Design review of an antibody Fv against an Eggerthellaceae M48 family metallopeptidase

The binder covers a largely nonpolar helix of this M48 family metallopeptidase from Eggerthellaceae, along with the loop that follows it and parts of neighboring helices. All structures and outcomes here come from prediction, and no binding was measured.

The target, possibly one domain of the enzyme: MVEACVPPLVAAWEPIMGVRAGRLAYRNMTSRWGSCQPATGRICINVRLALYPPECLEYVVVHELCHLRERGHGQRFKDLMDTYMPDWRERRAKLR

The starting design: VH: QVQLQQSGPELVRPGASVKMSCKASGYSSSMYNMHWVKQRPGQALEWIGMIIPVMDTVTLNQKFRGKATLNVDKSSNTAYMQLSSLTSEDSAVYYCARNEVDGDYWGQGTTLTVSS VL: DIQMTQSPASLSASVGETVTITCRASENILIPLTWYQQKQGKSPQLLVYNTDKLAEGVPSRFSGSGSGTQFSLKINSLQPEDFGGYFCQHPGPSNHTFGGGTKLEVK

Predicted complex (target, then binder):
């Protein structure tokens, strides 16, 4: 389910965010929901997101794509997320 | 490469509904997101909305809520748009498009004429 | 929603001239701007993405620039095939807002 949903989500968000993802990977991750290597654009998405509402998967995809523009989680990252997905904090809260 | 083939022109009366199609085909035939765009003669492009089939999500321009309904038949790689309660203001060319960050694919357009 | 004001609405120019088309956003935008070309009776074609990146196959005489509220498309040394319509687009998450368009005509 995650593997089928992530490529279309990335395609929808790339033009909005002005970024190009590299390779997409899918793993059962124990300590995080996703990762991004900004130098290569490689994005890994946790397959456990299939256990949560679809808006949570979309949030994680946008979050990891956002790292292609801003590496840290400071104010600039939050400003970008507020622009792309105004309710991102509500979606994040559902993931705990 | 992706090719988008739209259904033929429609001539309808005010108050009716119409359903037009956009069939995706090509090298990578997976149905991805699909955009719909309206263009009245001599006027600007107007975004109607987008559907992401695998997520079953539709985002509509607020202006088209209650007017446009977007659906996809995944088995035939065909997107559909239904327009309801037609008026002369709905007469336009309608495009489907699949946009990627550095490239795009557009259908040839479907001309809708609403006349009394 | 963000409003995109495109100018001029109509522009006459000769082959070989350089022209500039502008789009102004109603507020500062963080989302990069997109430009499309549309020939009479044809579907739109992507020209510039990410504000200043040329789509595949687009000649280097085209260039995009801008930030904040002011964005431009410049066409150096116009060629006969460059006449037609041009649209900017703010591809926002809730509305992919197009500018009003510019008709570029041969003088």
């Amino acid at each position: 389910m995650v593997e089928a949903c992530v490529p279309p989500l990335v395609a929808a968000w790339e033009p909005i965010m002005g970024v190009r993802a590299g390779r997409l990977a899918y793993r059962n991750m124990t300590s995080r929901w996703g990762s991004c290597q900004p130098a290569t654009g490689r994005i890994c998405i946790n397959v456990r997101l299939a256990l949560y509402p679809p808006e949570c998967l979309e949030y994680v995809v946008v979050h990891e794509l956002c790292h292609l523009r801003e590496r840290g989680h400071g104010q600039r990252f939050k400003d970008l997320m507020d622009t792309y997905m105004p309710d991102w904090r509500e979606r994040r809260a559902k993931l705990r | 490469q992706v090719q988008l083939q739209q259904s033929g022109p429609e001539l309808v009366r005010p108050g009716a509904s119409v359903k037009m199609s956009c069939k995706a085909s090509g090298y990578s035939s997976s149905m991805y997101n699909m955009h719909w765009v309206k263009q009245r003669p001599g006027q600007a492009l107007e975004w109607i909305g987008m559907i992401i089939p695998v997520m079953d999500t539709v985002t509509l321009n607020q202006k088209f809520r209650g007017k446009a309904t977007l659906n996809v038949d995944k088995s035939s790689n065909t997107a559909y748009m239904q327009l309801s309660s037609l008026t002369s203001e709905d007469s336009a060319v309608y495009y489907c498009a699949r946009n990627e960050v550095d490239g795009d694919y557009w259908g040839q357009g479907t001309t809708l004429t609403v006349s009394s | 929603d963000i409003q995109m004001t495109q100018s001029p609405a109509s522009l006459s120019a000769s082959v070989g001239e350089t022209v500039t088309i502008t789009c102004r956003a109603s507020e500062n935008i963080l989302i990069p701007l997109t430009w499309y070309q549309q020939k009479q009776g044809k579907s739109p074609q992507l020209l510039v993405y990410n504000t200043d990146k040329l789509a595949e196959g687009v000649p280097s005489r085209f260039s995009g620039s801008g930030s904040g509220t002011q964005f431009s498309l410049k066409i150096n040394s116009l060629q006969p095939e460059d006449f037609g319509g041009y649209f900017c687009q703010h591809p926002g998450p809730s509305n992919h807002t197009f500018g009003g368009g510019t008709k570029l005509e041969v003088k």

Numbering is sequential along each chain, and residues not marked VH or VL are the target's. At the start, VH lies along the helix from Cys5 to Pro15 and pairs its Asp102 with Arg20 in the loop. VL covers Trp13 and Ile16 through Gly18, and reaches Arg69, Leu80, Thr83 and Tyr84.

The first design, VH Tyr32→Leu/VL Pro32→Arg, is predicted to impair binding severely. In CDR-H1 the tyrosine rests on Pro8 and Ala11, while the CDR-L1 proline lies against Met17 and Gly18. The variant has no reliable pose, so losing a ring and introducing a long, charged side chain both remain possible causes.

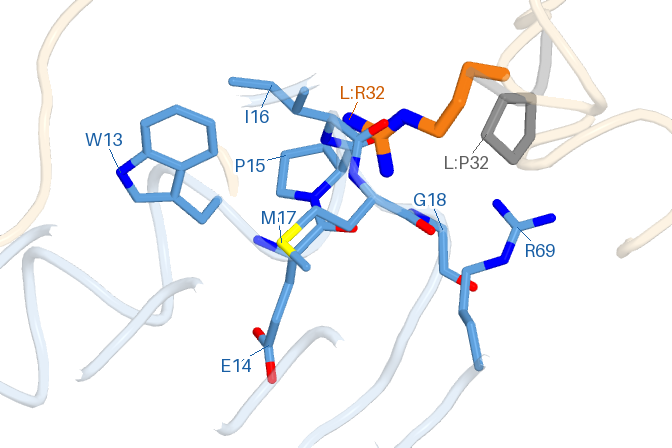
VL Pro32→Arg is laid onto the earlier pose near Met17, Gly18 and Arg69, with the old side chain gray, the new one orange and target residues blue. Dashes in these pictures mark polar contacts in a single prediction; some don't hold up in repeat predictions, and the text doesn't count them.

VH Tyr32→Phe/Asn33→Val is predicted to be neutral, and the start remains the running best. Valine keeps the asparagine's contact with Ala12, a reasonable match for a methyl group. Phenylalanine makes no consistent contact, and VL Pro32 leaves Met17, yet neither difference shows in the outcome.

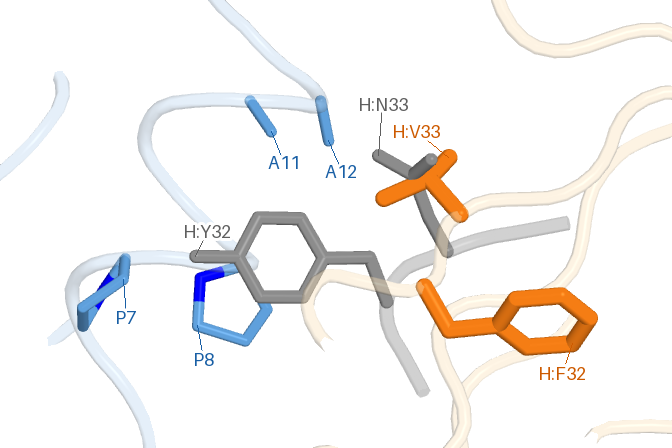
VH Tyr32→Phe/Asn33→Val is shown with Pro7, Pro8, Ala11 and Ala12.

VH Asp102→Gln/VL Leu30→Tyr/Ile31→Arg/Asn50→Leu gives a predicted loss. Uncharged glutamine cannot keep the salt bridge to Arg20, and leucine stays on Gly18 without the asparagine's hydrogen bond to its backbone. In CDR-L1, tyrosine touches Arg69 but gives up a backbone hydrogen bond to it and the packing on Leu80 and Thr83, while arginine abandons Ile16, Thr83 and Tyr84. Any of these could contribute.

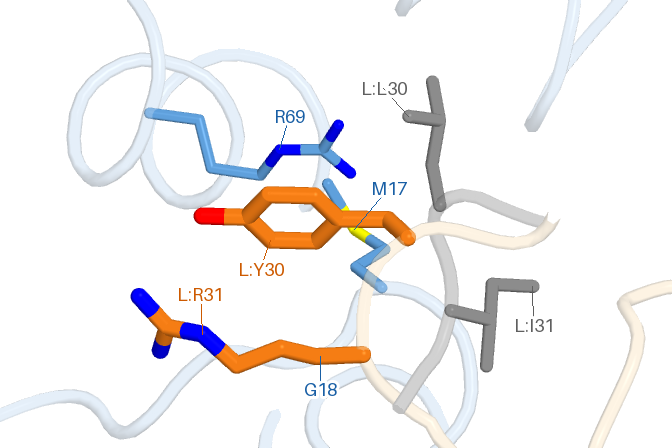
VL Leu30→Tyr/Ile31→Arg appears near Met17, Gly18 and Arg69, with the old binder laid onto the new pose.

VH Asn33→Asp/VL Ile31→Thr is computed to be strongly unfavorable, and no dependable pose emerges. Aspartate would put a charge beside Ala12, and threonine would offer Ile16, Thr83 and Tyr84 less nonpolar surface than isoleucine does. Their effects cannot be separated.

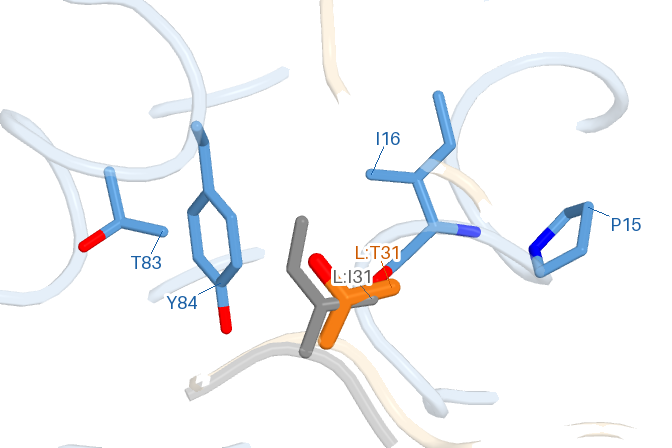
VL Ile31→Thr is overlaid on the earlier pose beside Pro15, Ile16, Thr83 and Tyr84.

A large predicted loss follows from VH Met55→Leu/VL Leu30→Arg/Pro32→Trp/Gly92→Met. The CDR-H2 methionine had packed on Leu9 and Pro54. All the VL changes add bulk, including where the CDR-L3 glycine grazed Ile16. Crowding is plausible, but the model cannot place this binder with confidence.

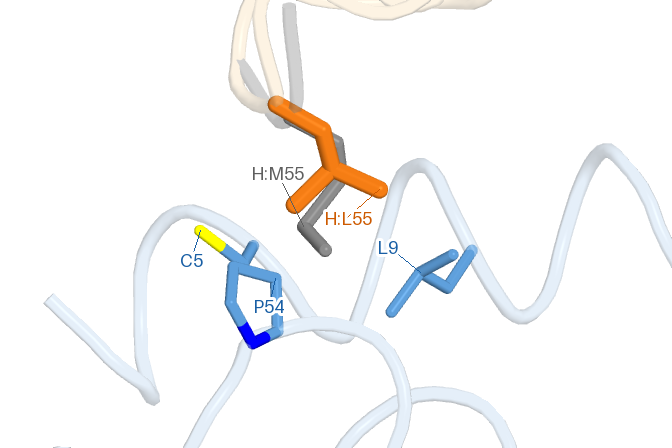
VH Met55→Leu is set on the earlier pose with Cys5, Leu9 and Pro54.

VL Pro32→Ile/His96→Tyr is predicted to improve binding and becomes the running best. Tyrosine packs on Ile16, which histidine only brushed, and VL Pro91 settles on Pro15. Isoleucine trades the proline's packing for light contact from Pro15 through Gly18 and with Arg69. VL Leu30 leaves Leu80 and Thr83, and VL Ile31 leaves Ile16. Better CDR-L3 coverage of the helix may outweigh these losses, though neither change is tested alone.

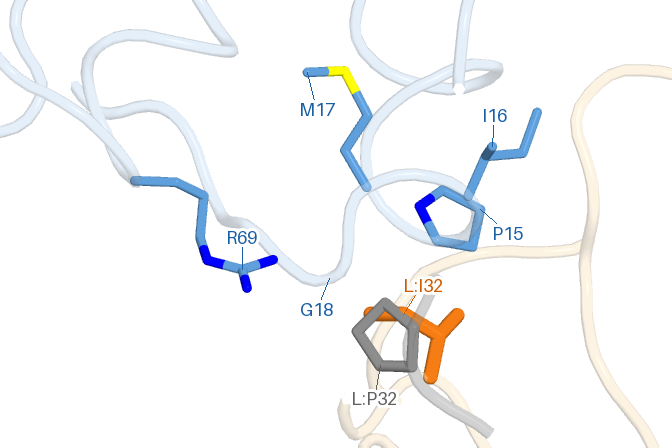
VL Pro32→Ile is shown with Pro15, Ile16, Met17, Gly18 and Arg69.

On that background, VH Val101→Leu is predicted to be beneficial and is carried forward. In the running best, this CDR-H3 valine packs on Glu14 and Pro15, and leucine keeps both while also reaching Arg20. The gain belongs to this single change, probably because the longer side chain spans the junction of helix and loop, where even charged residues offer nonpolar stems to pack against.

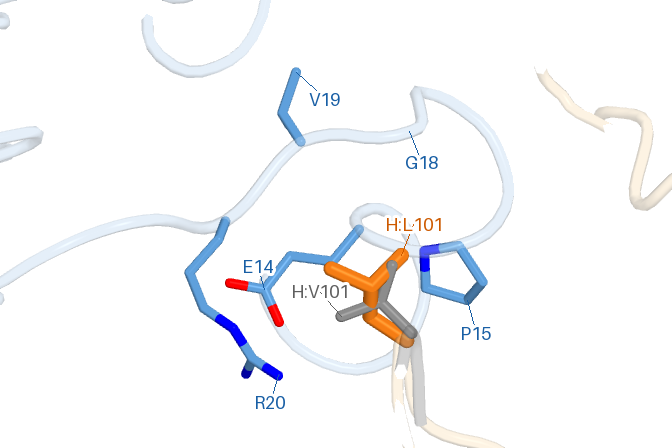
VH Val101→Leu sits among Glu14, Pro15, Gly18, Val19 and Arg20.

VH Ile52→Leu/Thr57→Arg/Glu100→Thr/VL Asn95→Gln brings a predicted gain, and the whole set joins the running best. In CDR-H2, arginine forms a salt bridge with Glu58 where threonine had no lasting contact, although it also approaches the like-charged Arg91. Leucine keeps Ala12, VH Thr100 skims Ala11 and Pro15 as the glutamate did, and the glutamine stays off the target. Nearby, VH Met31 gains Pro8, VH Val54 gains Leu9, and VH Met55 exchanges Cys5 for Glu58. The salt bridge is an attractive explanation, but it is not isolated.

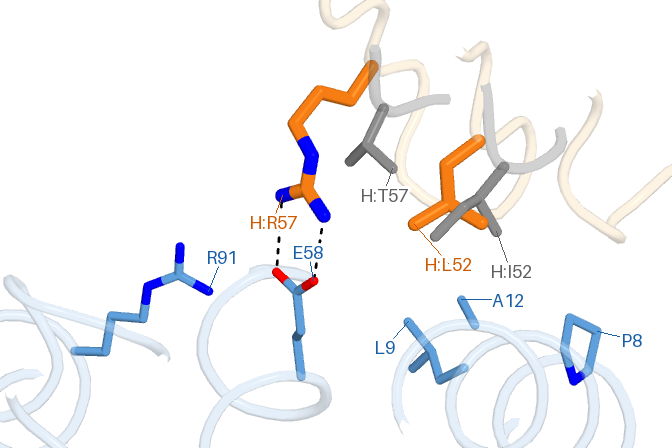
VH Ile52→Leu/Thr57→Arg is shown with Pro8, Leu9, Ala12, Glu58 and Arg91.

VH Ser29→Asp/Asn33→Glu is predicted to be highly damaging, leaving no trustworthy pose. The original residues only graze Pro8 and Ala12, which offer no positive charge to compensate for burying a carboxylate. Both designs with an acid at VH 33 fare badly, whereas the one with valine is neutral. This suggests the site dislikes negative charge, though each acid comes with another change.

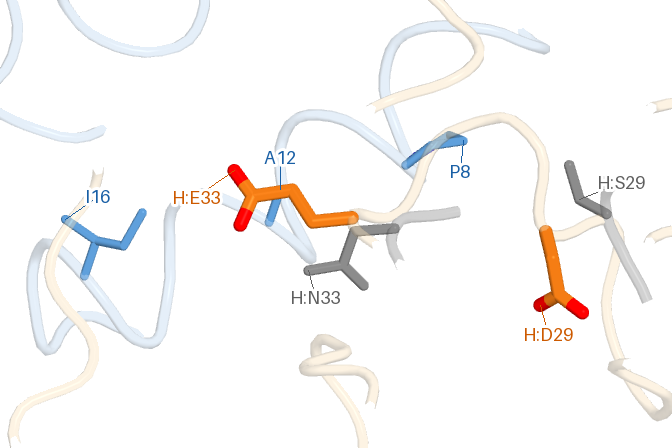
VH Ser29→Asp/Asn33→Glu is laid onto the earlier pose near Pro8, Ala12 and Ile16.

VH Leu52→Met/Leu101→Phe/VL Gly92→Ala/Pro93→Lys is computed to be unfavorable. Phenylalanine lies on Val10 and Leu24, away from the leucine's site on Glu14, Pro15, Gly18 and Arg20. The salt bridge from VH Asp102 and the hydrogen bond from VL Asn50 both disappear. Methionine holds Ala12 only loosely, and alanine makes no stable contact. Lysine keeps Ile16 but gives up the proline's packing on Trp13 and Tyr84. New hydrogen bonds, from the lysine to the Tyr84 backbone and from VH Asn99 to the Ala11 backbone, apparently do not make up for the weaker hold on the loop.

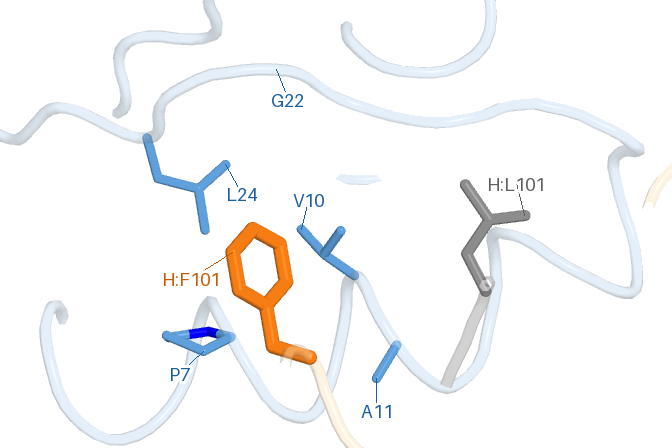
VH Leu101→Phe is shown near Val10, Ala11 and Leu24, with the old binder laid onto the new pose.

VH Met55→Phe/Arg57→Thr/Thr100→Val/VL Ile32→Pro is predicted to impair binding. Phenylalanine preserves the methionine's contacts with Leu9, Pro54 and Glu58, and valine only brushes Pro15, but threonine drops the Glu58 salt bridge. With proline back on Met17, VL Leu30 packs on Asp79, Leu80 and Thr83 while VL Pro91 leaves Pro15. This partial reversal of earlier changes suggests that the outlying contacts are worth less than those surrendered.

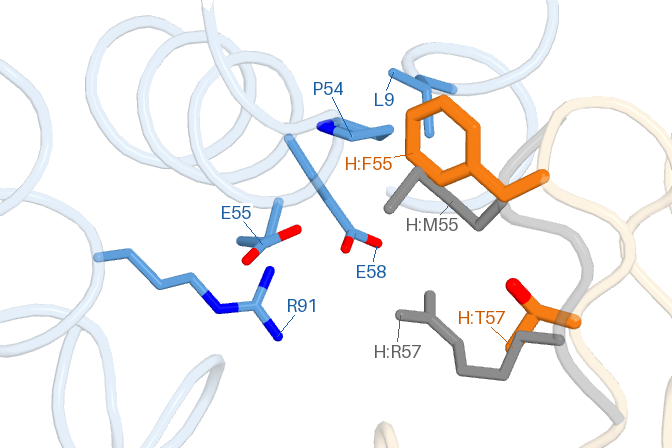
VH Met55→Phe/Arg57→Thr is drawn with Leu9, Pro54, Glu58 and Arg91.

VH Ser29→Phe/Met31→Lys/Met55→Phe/Arg57→Ser is predicted to be deleterious. Serine cannot replace the salt bridge, and VH Phe55 now packs on Cys5 and Leu9, away from Pro54 and Glu58. VH Phe29 finds no regular partner. Lysine keeps Pro8 and adds Pro7, but VH Tyr32 loses both prolines and VH Val54 loses Cys5. The looser hold on Glu58 and the start of the helix may together explain the result.

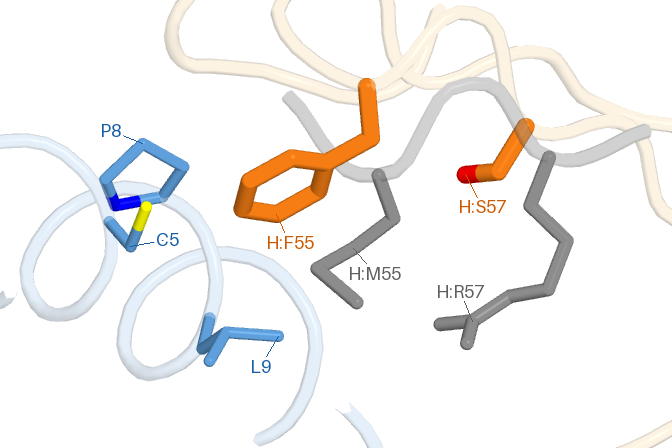
VH Met55→Phe/Arg57→Ser appears with Cys5, Pro8 and Leu9, the old binder laid onto the new pose.

For VH Tyr32→Asn/Val54→His/Arg57→Tyr/Asp102→Ser, the predicted loss is large. The set removes the charges that pair with Glu58 and Arg20, and puts polar side chains where tyrosine and valine covered Cys5, Pro7, Pro8, Leu9 and Ala11. With no credible pose, the damage cannot be apportioned.

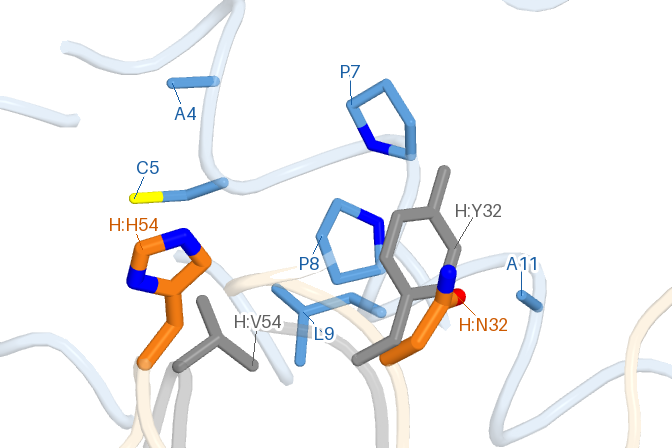
VH Tyr32→Asn/Val54→His is overlaid on the earlier pose along Cys5, Pro7, Pro8, Leu9 and Ala11.

VH Arg57→Gln/VL Leu30→Gly/Asn50→Ser/Tyr96→Arg is computed to be strongly unfavorable. Glutamine only grazes Glu58, serine touches Gly18 without the backbone hydrogen bond, and glycine loses the leucine's slight contact with Tyr84. Arginine does pack on Ile16, but the binder shifts, moving VH Leu101 from Glu14, Gly18 and Arg20 to Pro7 and Val10. The lost polar pairings may have helped fix its position.

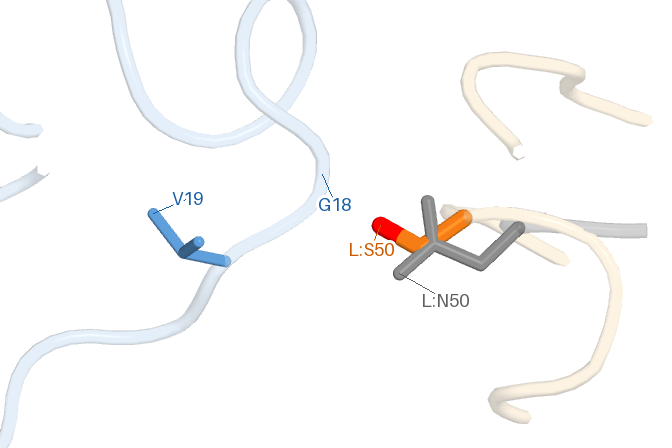
VL Asn50→Ser is shown beside Gly18 and Val19.

VL Pro91→Ser is predicted to be tolerated, with no clear gain, so the running best stands. Serine contacts Ile16 where proline packed on Pro15, which suggests that this particular contact with Pro15 is dispensable.

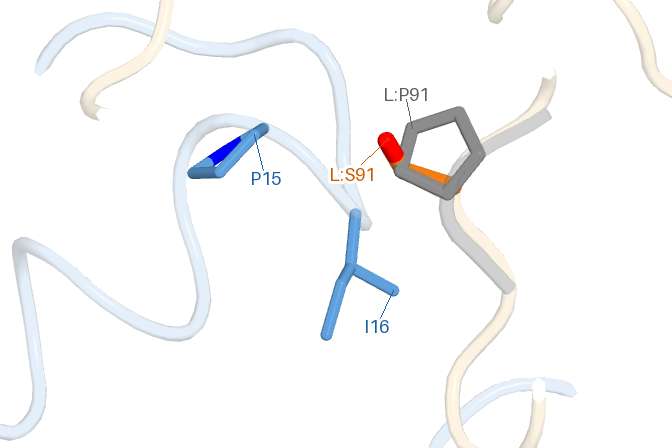
VL Pro91→Ser is shown with Pro15 and Ile16.

The best design overall carries VH Ile52→Leu/Thr57→Arg/Glu100→Thr/Val101→Leu and VL Pro32→Ile/Asn95→Gln/His96→Tyr. It is predicted to bind far better than the start, with a confidently modelled interface.

Its sequence: VH: QVQLQQSGPELVRPGASVKMSCKASGYSSSMYNMHWVKQRPGQALEWIGMILPVMDRVTLNQKFRGKATLNVDKSSNTAYMQLSSLTSEDSAVYYCARNTLDGDYWGQGTTLTVSS VL: DIQMTQSPASLSASVGETVTITCRASENILIILTWYQQKQGKSPQLLVYNTDKLAEGVPSRFSGSGSGTQFSLKINSLQPEDFGGYFCQHPGPSQYTFGGGTKLEVK

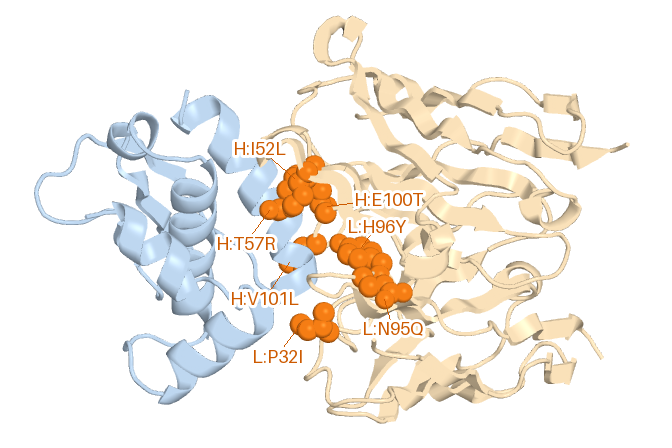
The final complex has the target in pale blue, the binder in pale orange and side chains that differ from the start as orange spheres.

The predictions favor nonpolar coverage of the helix with polar anchors on either side. VH Met31, Tyr32, Leu52, Val54 and Met55 cover the stretch from Cys5 to Ala12, and VL Pro93 packs on Trp13, Ile16 and Tyr84. The best-supported single choice is leucine over valine at VH 101, spanning Glu14, Pro15 and Arg20. The favored anchors are a positive charge at VH 57 for Glu58, a negative charge at VH 102 for Arg20, and asparagine at VL 50 for the Gly18 backbone. Every design that replaces one of these has a predicted loss, although always alongside other changes. VL Ile32 and Tyr96 are favored as a pair, and VL 91 accepts proline or serine. On the evidence of combined changes, the predictions disfavor acids at VH 33, polar replacements at VH 32 and 54, phenylalanine at VH 55 or 101, and arginine or tryptophan at VL 32.